Sequence changes in a nanobody against a HEPN domain-containing protein

The target is a HEPN domain-containing protein: MNRAFKKCLENKKIAPSPHAKSLVKKELSVAEQDLAEARDRLQNERYKYATINSYYAAFHAARALLYSKGLRERSHYCLSVAIEALFVETGELEARFLRDLNNLMSLREKADYGGSFSREAALLCVHYAEEFLERSRSITLK

The starting nanobody, numbered sequentially along its chain, is: DVQLQESGGGLVQAGGSLRLSCAASGSISRFYIMGWWRQAPGKEREFVARIILGVVTDLADSVKGRFTISIDSAENTLALQMNRLKPEDTAVYYCFAGTGGNYWGQGTQVTVSS

Backbone model:
């Protein structure tokens, strides 16, 4: 068992949720809305906000994955840890998707501190979010 | 310090059933994760089923609908009910328990003949 995942369980940052499975489709729908917003921001040359919305699209797609196991998270860090333990380590999700999620998280943090963002970086973030959401749909919806 | 002992393996015809048990030397309620992994000849050890926090079950896609995992607190055992067995289920099955450390059983052989 991954030590980070064990700590997330011990600290109740990952916990059972009896209603989580019923919320999978709602989380995917919110992810789709965030991705649509990211694309709109990109088209309007709002690269910082395209990056931020791309992260939230991937975040909600990742929550859909976790919710499909009947669990919920209480931190963004423990969400990432749970995705590794429950999906990547079991072979259900390719490791590159976890790297993409972590990269989006880092870029979103830079956006919060006023960093500048290029069109090329925003395009990459939208692409990461698109692929992550599609993969999450294919796992959770069949 | 935690001892895990599997039992219930054997030879069975395709379509048959087996029930694996794992006895633990300490209270089973202390483990955050308990589960089963398996290893077929020439393959890497792979996840089969687990219980998280004693209540949330998680199964590999290849065994969903055929296998059921449960804890018997009164007998202090973890069980894996395996139904509609296939030749590709042939492997050594290992019990796992996670708490302050990671503990593995010695394994029990399951062989499914066609």
């Amino acid at each position: 068992m991954n030590r980070a995942f064990k700590k997330c369980l011990e600290n109740k940052k990952i916990a059972p949720s009896p209603h989580a499975k019923s919320l999978v489709k709602k989380e995917l729908s919110v992810a789709e809305q965030d991705l649509a917003e990211a694309r709109d921001r990109l088209q309007n040359e709002r690269y910082k906000y395209a990056t931020i919305n791309s992260y939230y699209a991937a975040f909600h797609a990742a929550r859909a994955l976790l919710y499909s196991k009947g669990l919920r998270e209480r931190s963004h860090y423990c969400l990432s840890v749970a995705i590794e333990a429950l999906f990547v380590e079991t072979g259900e999700l390719e490791a590159r998707f976890l790297r993409d999620l972590n990269n989006l998280m880092s870029l979103r943090e830079k956006a919060d501190y006023g960093g500048s963002f290029s069109r090329e970086a925003a395009l990459l973030c939208v692409h990461y979010a698109e692929e992550f959401l599609e993969r999450s749909r294919s796992i959770t919806l069949k | 310090d935690v001892q895990l002992q599997e039992s219930g393996g054997g030879l069975v015809q395709a379509g048959g059933s087996l029930r694996l048990s794992c006895a633990a030397s300490g209270s089973i309620s202390r483990f955050y994760i308990m589960g089963w992994w398996r290893q077929a000849p020439g393959k890497e050890r792979e996840f089969v089923a687990r219980i998280i926090l004693g209540v949330v079950t998680d199964l590999a896609d290849s065994v969903k609908g055929r296998f059921t995992i449960s804890i018997d607190s009164a007998e202090n055992t973890l069980a894996l009910q395996m139904n509609r067995l296939k030749p590709e289920d042939t492997a050594v099955y290992y019990c796992f328990a996670g708490t302050g450390g990671n503990y593995w059983g010695q394994g029990t052989q399951v062989t499914v003949s066609s």

All structures and outcomes here are computed predictions, and none has been measured.

The first mutant carries L53→V in the binder's CDR2, where leucine rests against target L9 and P16. Predicted affinity falls, so the starting design remains the parent sequence. The mutant cannot be placed reliably on the target, perhaps because the shorter valine fails to reach this nonpolar pair.

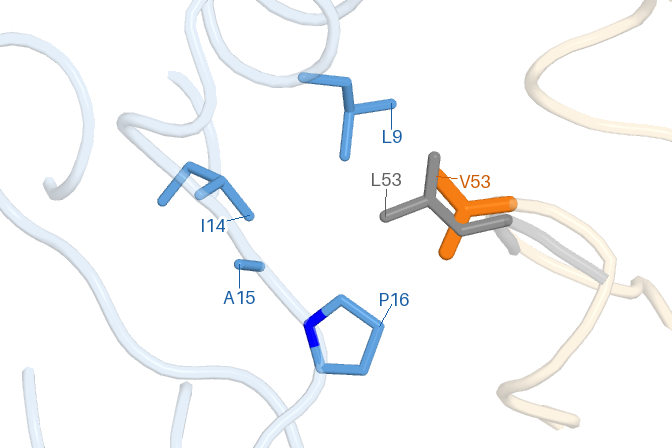
L53→V beside target L9, I14, A15 and P16, with the old side chain gray, the new one orange and target residues blue. These views use one predicted model apiece and draw its polar contacts as dashes; only those that persist from model to model count as bonds in the text.

In CDR3, F96→W enlarges a ring that lies against target M1. The calculation disfavors the change. No dependable binding mode emerges, and the indole may be too bulky for the space beside the methionine.

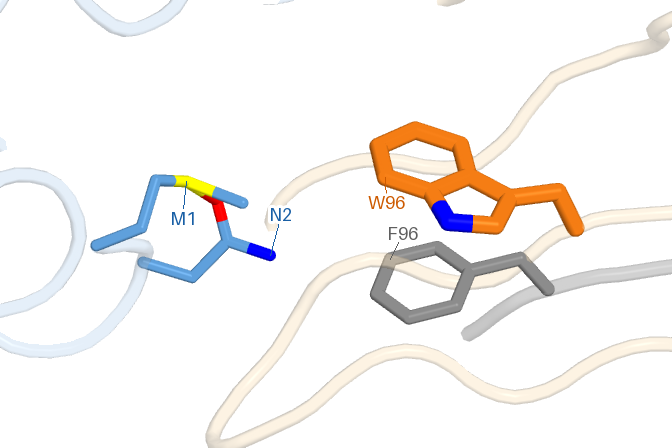
F96→W with target M1 and N2.

Y32→H replaces a CDR1 tyrosine that leans on target E10. This mutant is a poorer predicted binder, and its placement is uncertain. The smaller, more polar histidine ring probably covers this surface less well.

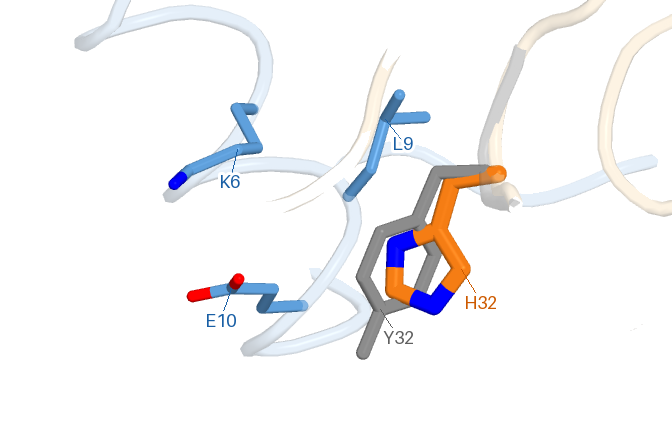
Y32→H overlaid on the parent pose, near target K6, L9 and E10.

The next mutant combines R50→Y in CDR2 with T99→Q in CDR3. The arginine only grazes target A85, L86 and T90, while the threonine's backbone hydrogen-bonds to target K6. The pair is disfavored by the calculation. With two changes and no trustworthy complex to inspect, neither can be blamed individually.

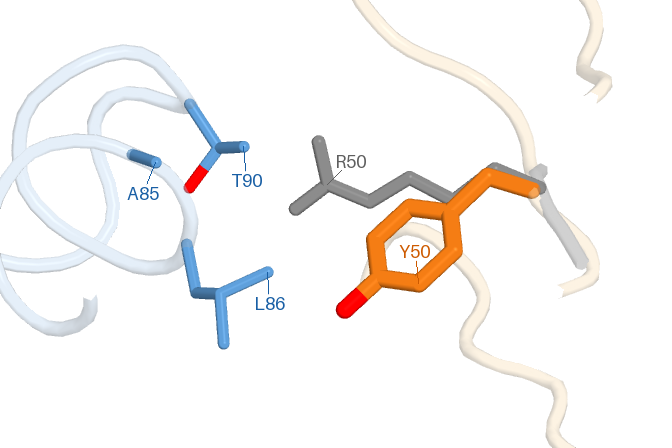
R50→Y overlaid on the parent pose, near target A85, L86 and T90.

Y32→R puts a positive charge where the tyrosine meets target E10. Predicted affinity drops, and no clear docking arrangement is found. Although arginine could in principle pair with glutamate, the tyrosine's broad ring seems to be worth more here than an opposite charge.

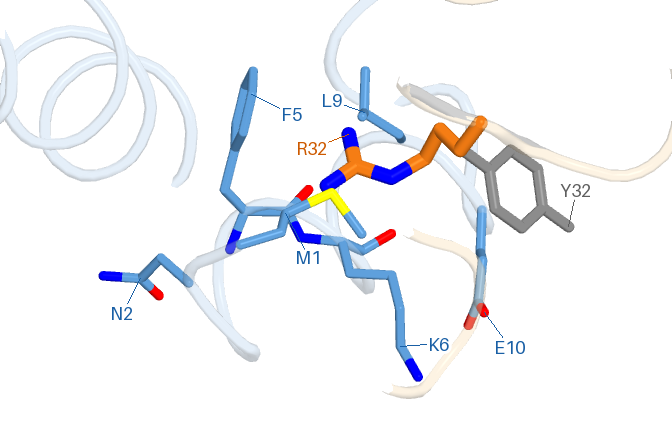
Y32→R on the parent pose, with target M1, N2, F5, K6, L9 and E10.

Two CDR1 changes come together in R30→S and I33→V. The arginine has no consistent partner on the target, whereas the isoleucine touches target M1, F5 and L9. This mutant is a better predicted binder and becomes the parent sequence. Binder S30 likewise makes no lasting contact, and V33 keeps only target M1. These contacts do not explain the gain, which cannot be assigned to either change alone.

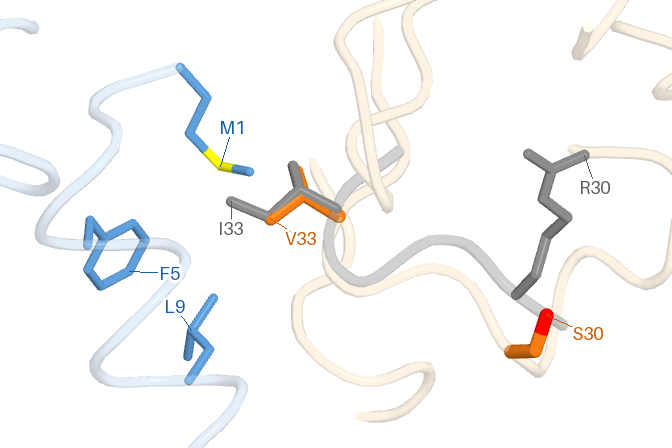
I33→V and R30→S with target M1, F5 and L9.

V33→K and the CDR3 change N102→W replace two residues that both sit against target M1. Predicted affinity falls sharply, leaving no reliable model of the complex. A charge beside the nonpolar methionine, a bulky ring, or both could be responsible.

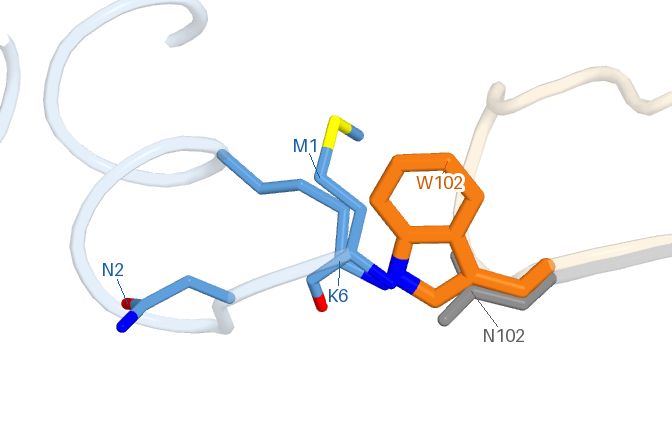
N102→W on the parent pose, with target M1, N2 and K6.

In CDR2, V55→E swaps a small nonpolar residue touching target P16 for an acidic one. The calculation favors it, and E55 joins S30 and V33 in the parent sequence. The glutamate still lies against target P16 and shows no new salt bridge, so the cause is unclear. Possibly its methylene groups preserve the packing while its carboxylate faces water.

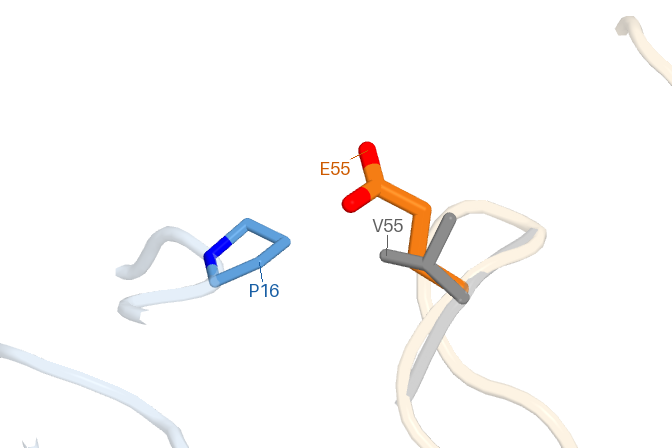
V55→E beside target P16.

N102→S shortens a residue that, in the current parent sequence, both touches target M1 and hydrogen-bonds to its backbone. The result is a much poorer predicted binder with no well-defined position on the target. Serine can form hydrogen bonds, but may lack the reach for this one.

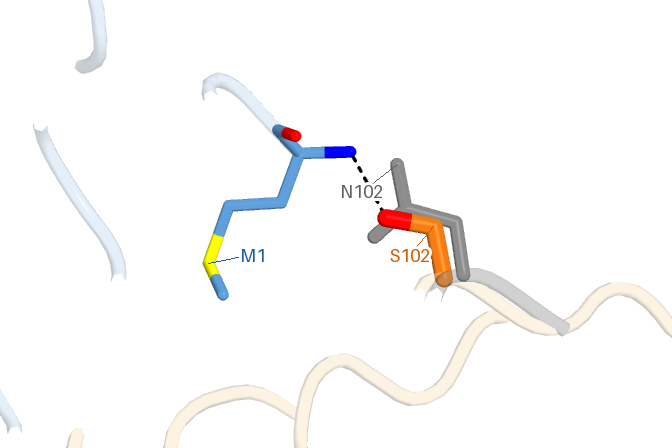
N102→S beside target M1.

L53→F brings an aromatic ring to the leucine's contact with target L9 and P16. It is strongly disfavored by the calculation, and the binding mode is unresolved. Since the smaller valine also loses ground, this site appears to select for leucine's size and shape as well as its nonpolar character.

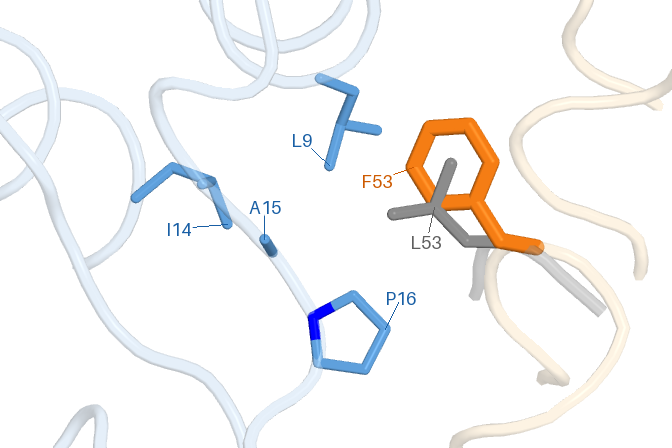
L53→F on the parent pose, with target L9, I14, A15 and P16.

With N102→M, a flexible nonpolar chain replaces the amide bonded to the backbone of target M1. Predicted affinity falls steeply. No convincing complex is obtained, but methionine's side chain cannot supply the same hydrogen bond, which is a plausible cause.

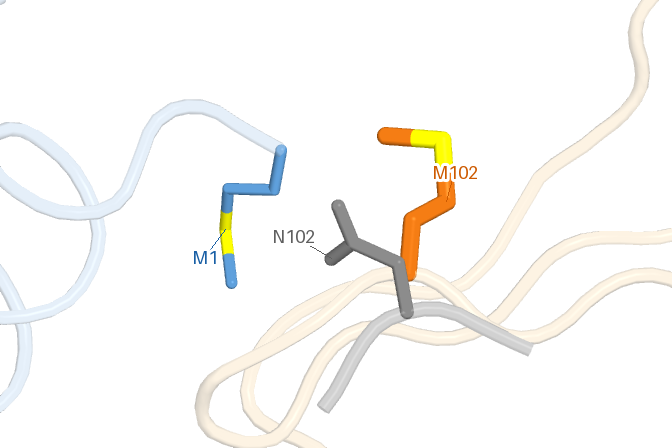
N102→M on the parent pose, beside target M1.

N102→Y exchanges the same asparagine at target M1 for a ring bearing a hydroxyl. This is a far poorer predicted binder, again without a reliable placement. The hydroxyl can donate a hydrogen bond, but probably sits too far out to substitute for the amide.

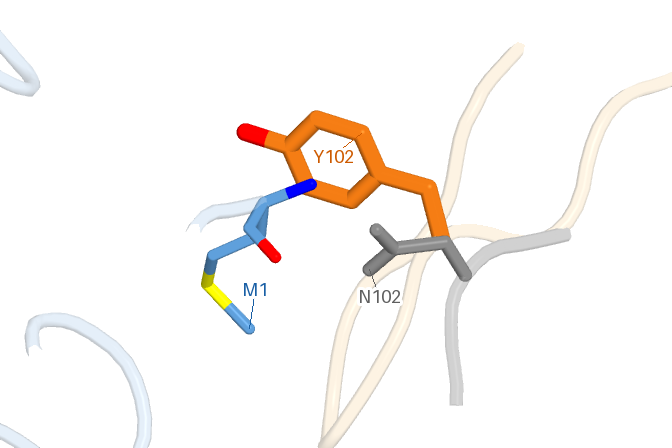
N102→Y on the parent pose, beside target M1.

D58→Y changes a CDR2 aspartate that rests against target K69 and forms a salt bridge with it. The calculation disfavors it by a wide margin. The nanobody is modelled in a different pose, with its Y58 against target L123, L124 and H127 and hydrogen-bonded to the L124 backbone. The salt bridge likely helps hold the original pose, and contacts gained elsewhere need not make up for it.

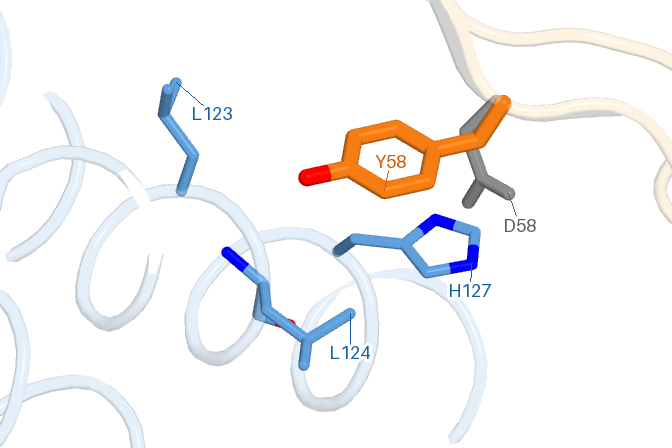
D58→Y with target L123, L124 and H127, the parent binder overlaid on the new pose.

N102→D keeps nearly the shape of the asparagine that bonds to target M1, but adds a negative charge. Predicted affinity is much lower. The pose changes here too: binder D102 hydrogen-bonds to target S118 and the R119 backbone, touches both, and lies against the similarly charged target E120. Charged aspartate cannot donate a hydrogen bond, which suggests that asparagine's donor group matters at the original site.

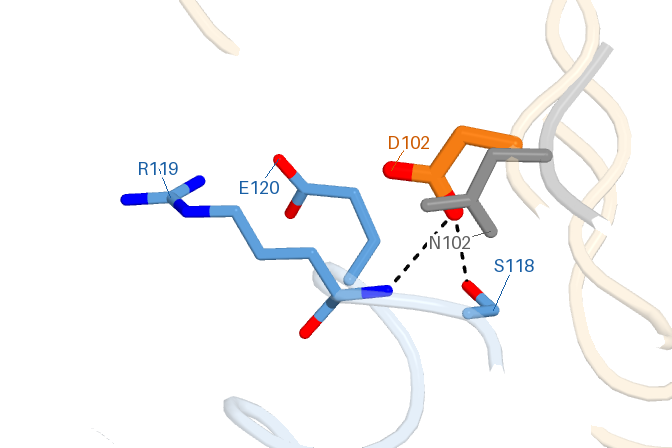
N102→D with target S118, R119 and E120, the parent binder overlaid on the new pose.

T99→G removes the side chain from a CDR3 residue that now only brushes target M1 and K6. Predicted affinity rises, and the change enters the parent sequence. The backbone hydrogen bond to target K6 passes from binder G100 to G99, and binder Y32 gains a contact with target L9. Glycine's flexibility may let the loop settle more comfortably against this target helix.

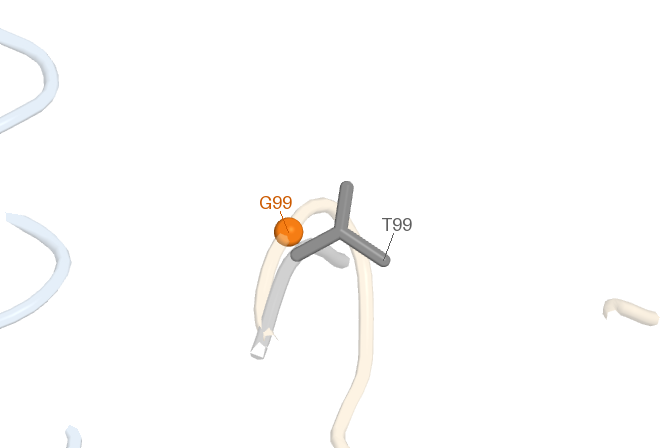
T99→G, with no target residue near enough to be drawn.

Y32→L substitutes a branched aliphatic chain for the tyrosine, which by now touches target M1, K6, L9 and E10. The mutant is heavily disfavored by the calculation and cannot be docked with confidence. As with histidine and arginine, the likely loss is a large, flat ring that spans both nonpolar and charged neighbors.

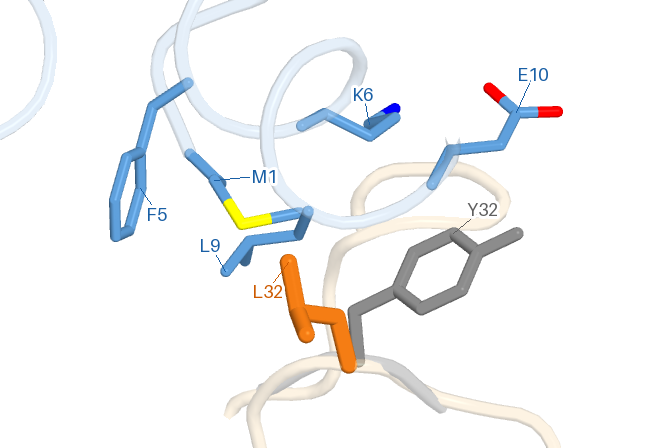
Y32→L on the parent pose, with target M1, F5, K6, L9 and E10.

The best design overall carries R30→S, I33→V, V55→E and T99→G. It is a far better predicted binder than the start, although its interface is modelled with only moderate confidence.

Its sequence is: DVQLQESGGGLVQAGGSLRLSCAASGSISSFYVMGWWRQAPGKEREFVARIILGEVTDLADSVKGRFTISIDSAENTLALQMNRLKPEDTAVYYCFAGGGGNYWGQGTQVTVSS

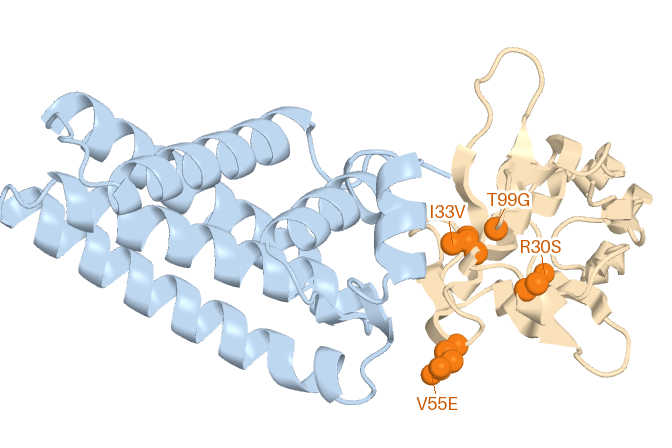
The whole final complex, with the target pale blue, the binder pale orange and side chains that differ from the start as orange spheres.

Against this target, the predictions favor a binder that fits closely around target M1 and the helix bearing K6, L9 and E10. On the binder, that means tyrosine at 32, phenylalanine over tryptophan at 96, glycine at 99 with its backbone bonded to target K6, and asparagine at 102 bonded to the target M1 backbone. Serine at 30 and valine at 33 are supported only as a pair.

In CDR2, the predictions favor leucine at 53 against target L9 and P16, glutamate over valine at 55, and aspartate at 58 to pair with target K69. Binder I52 and V56 add nonpolar contacts around target L71, though neither is varied here. The changes to avoid are those that resize binder L53, replace the Y32 ring, break the D58 salt bridge or give up the N102 amide, even for a close chemical relative.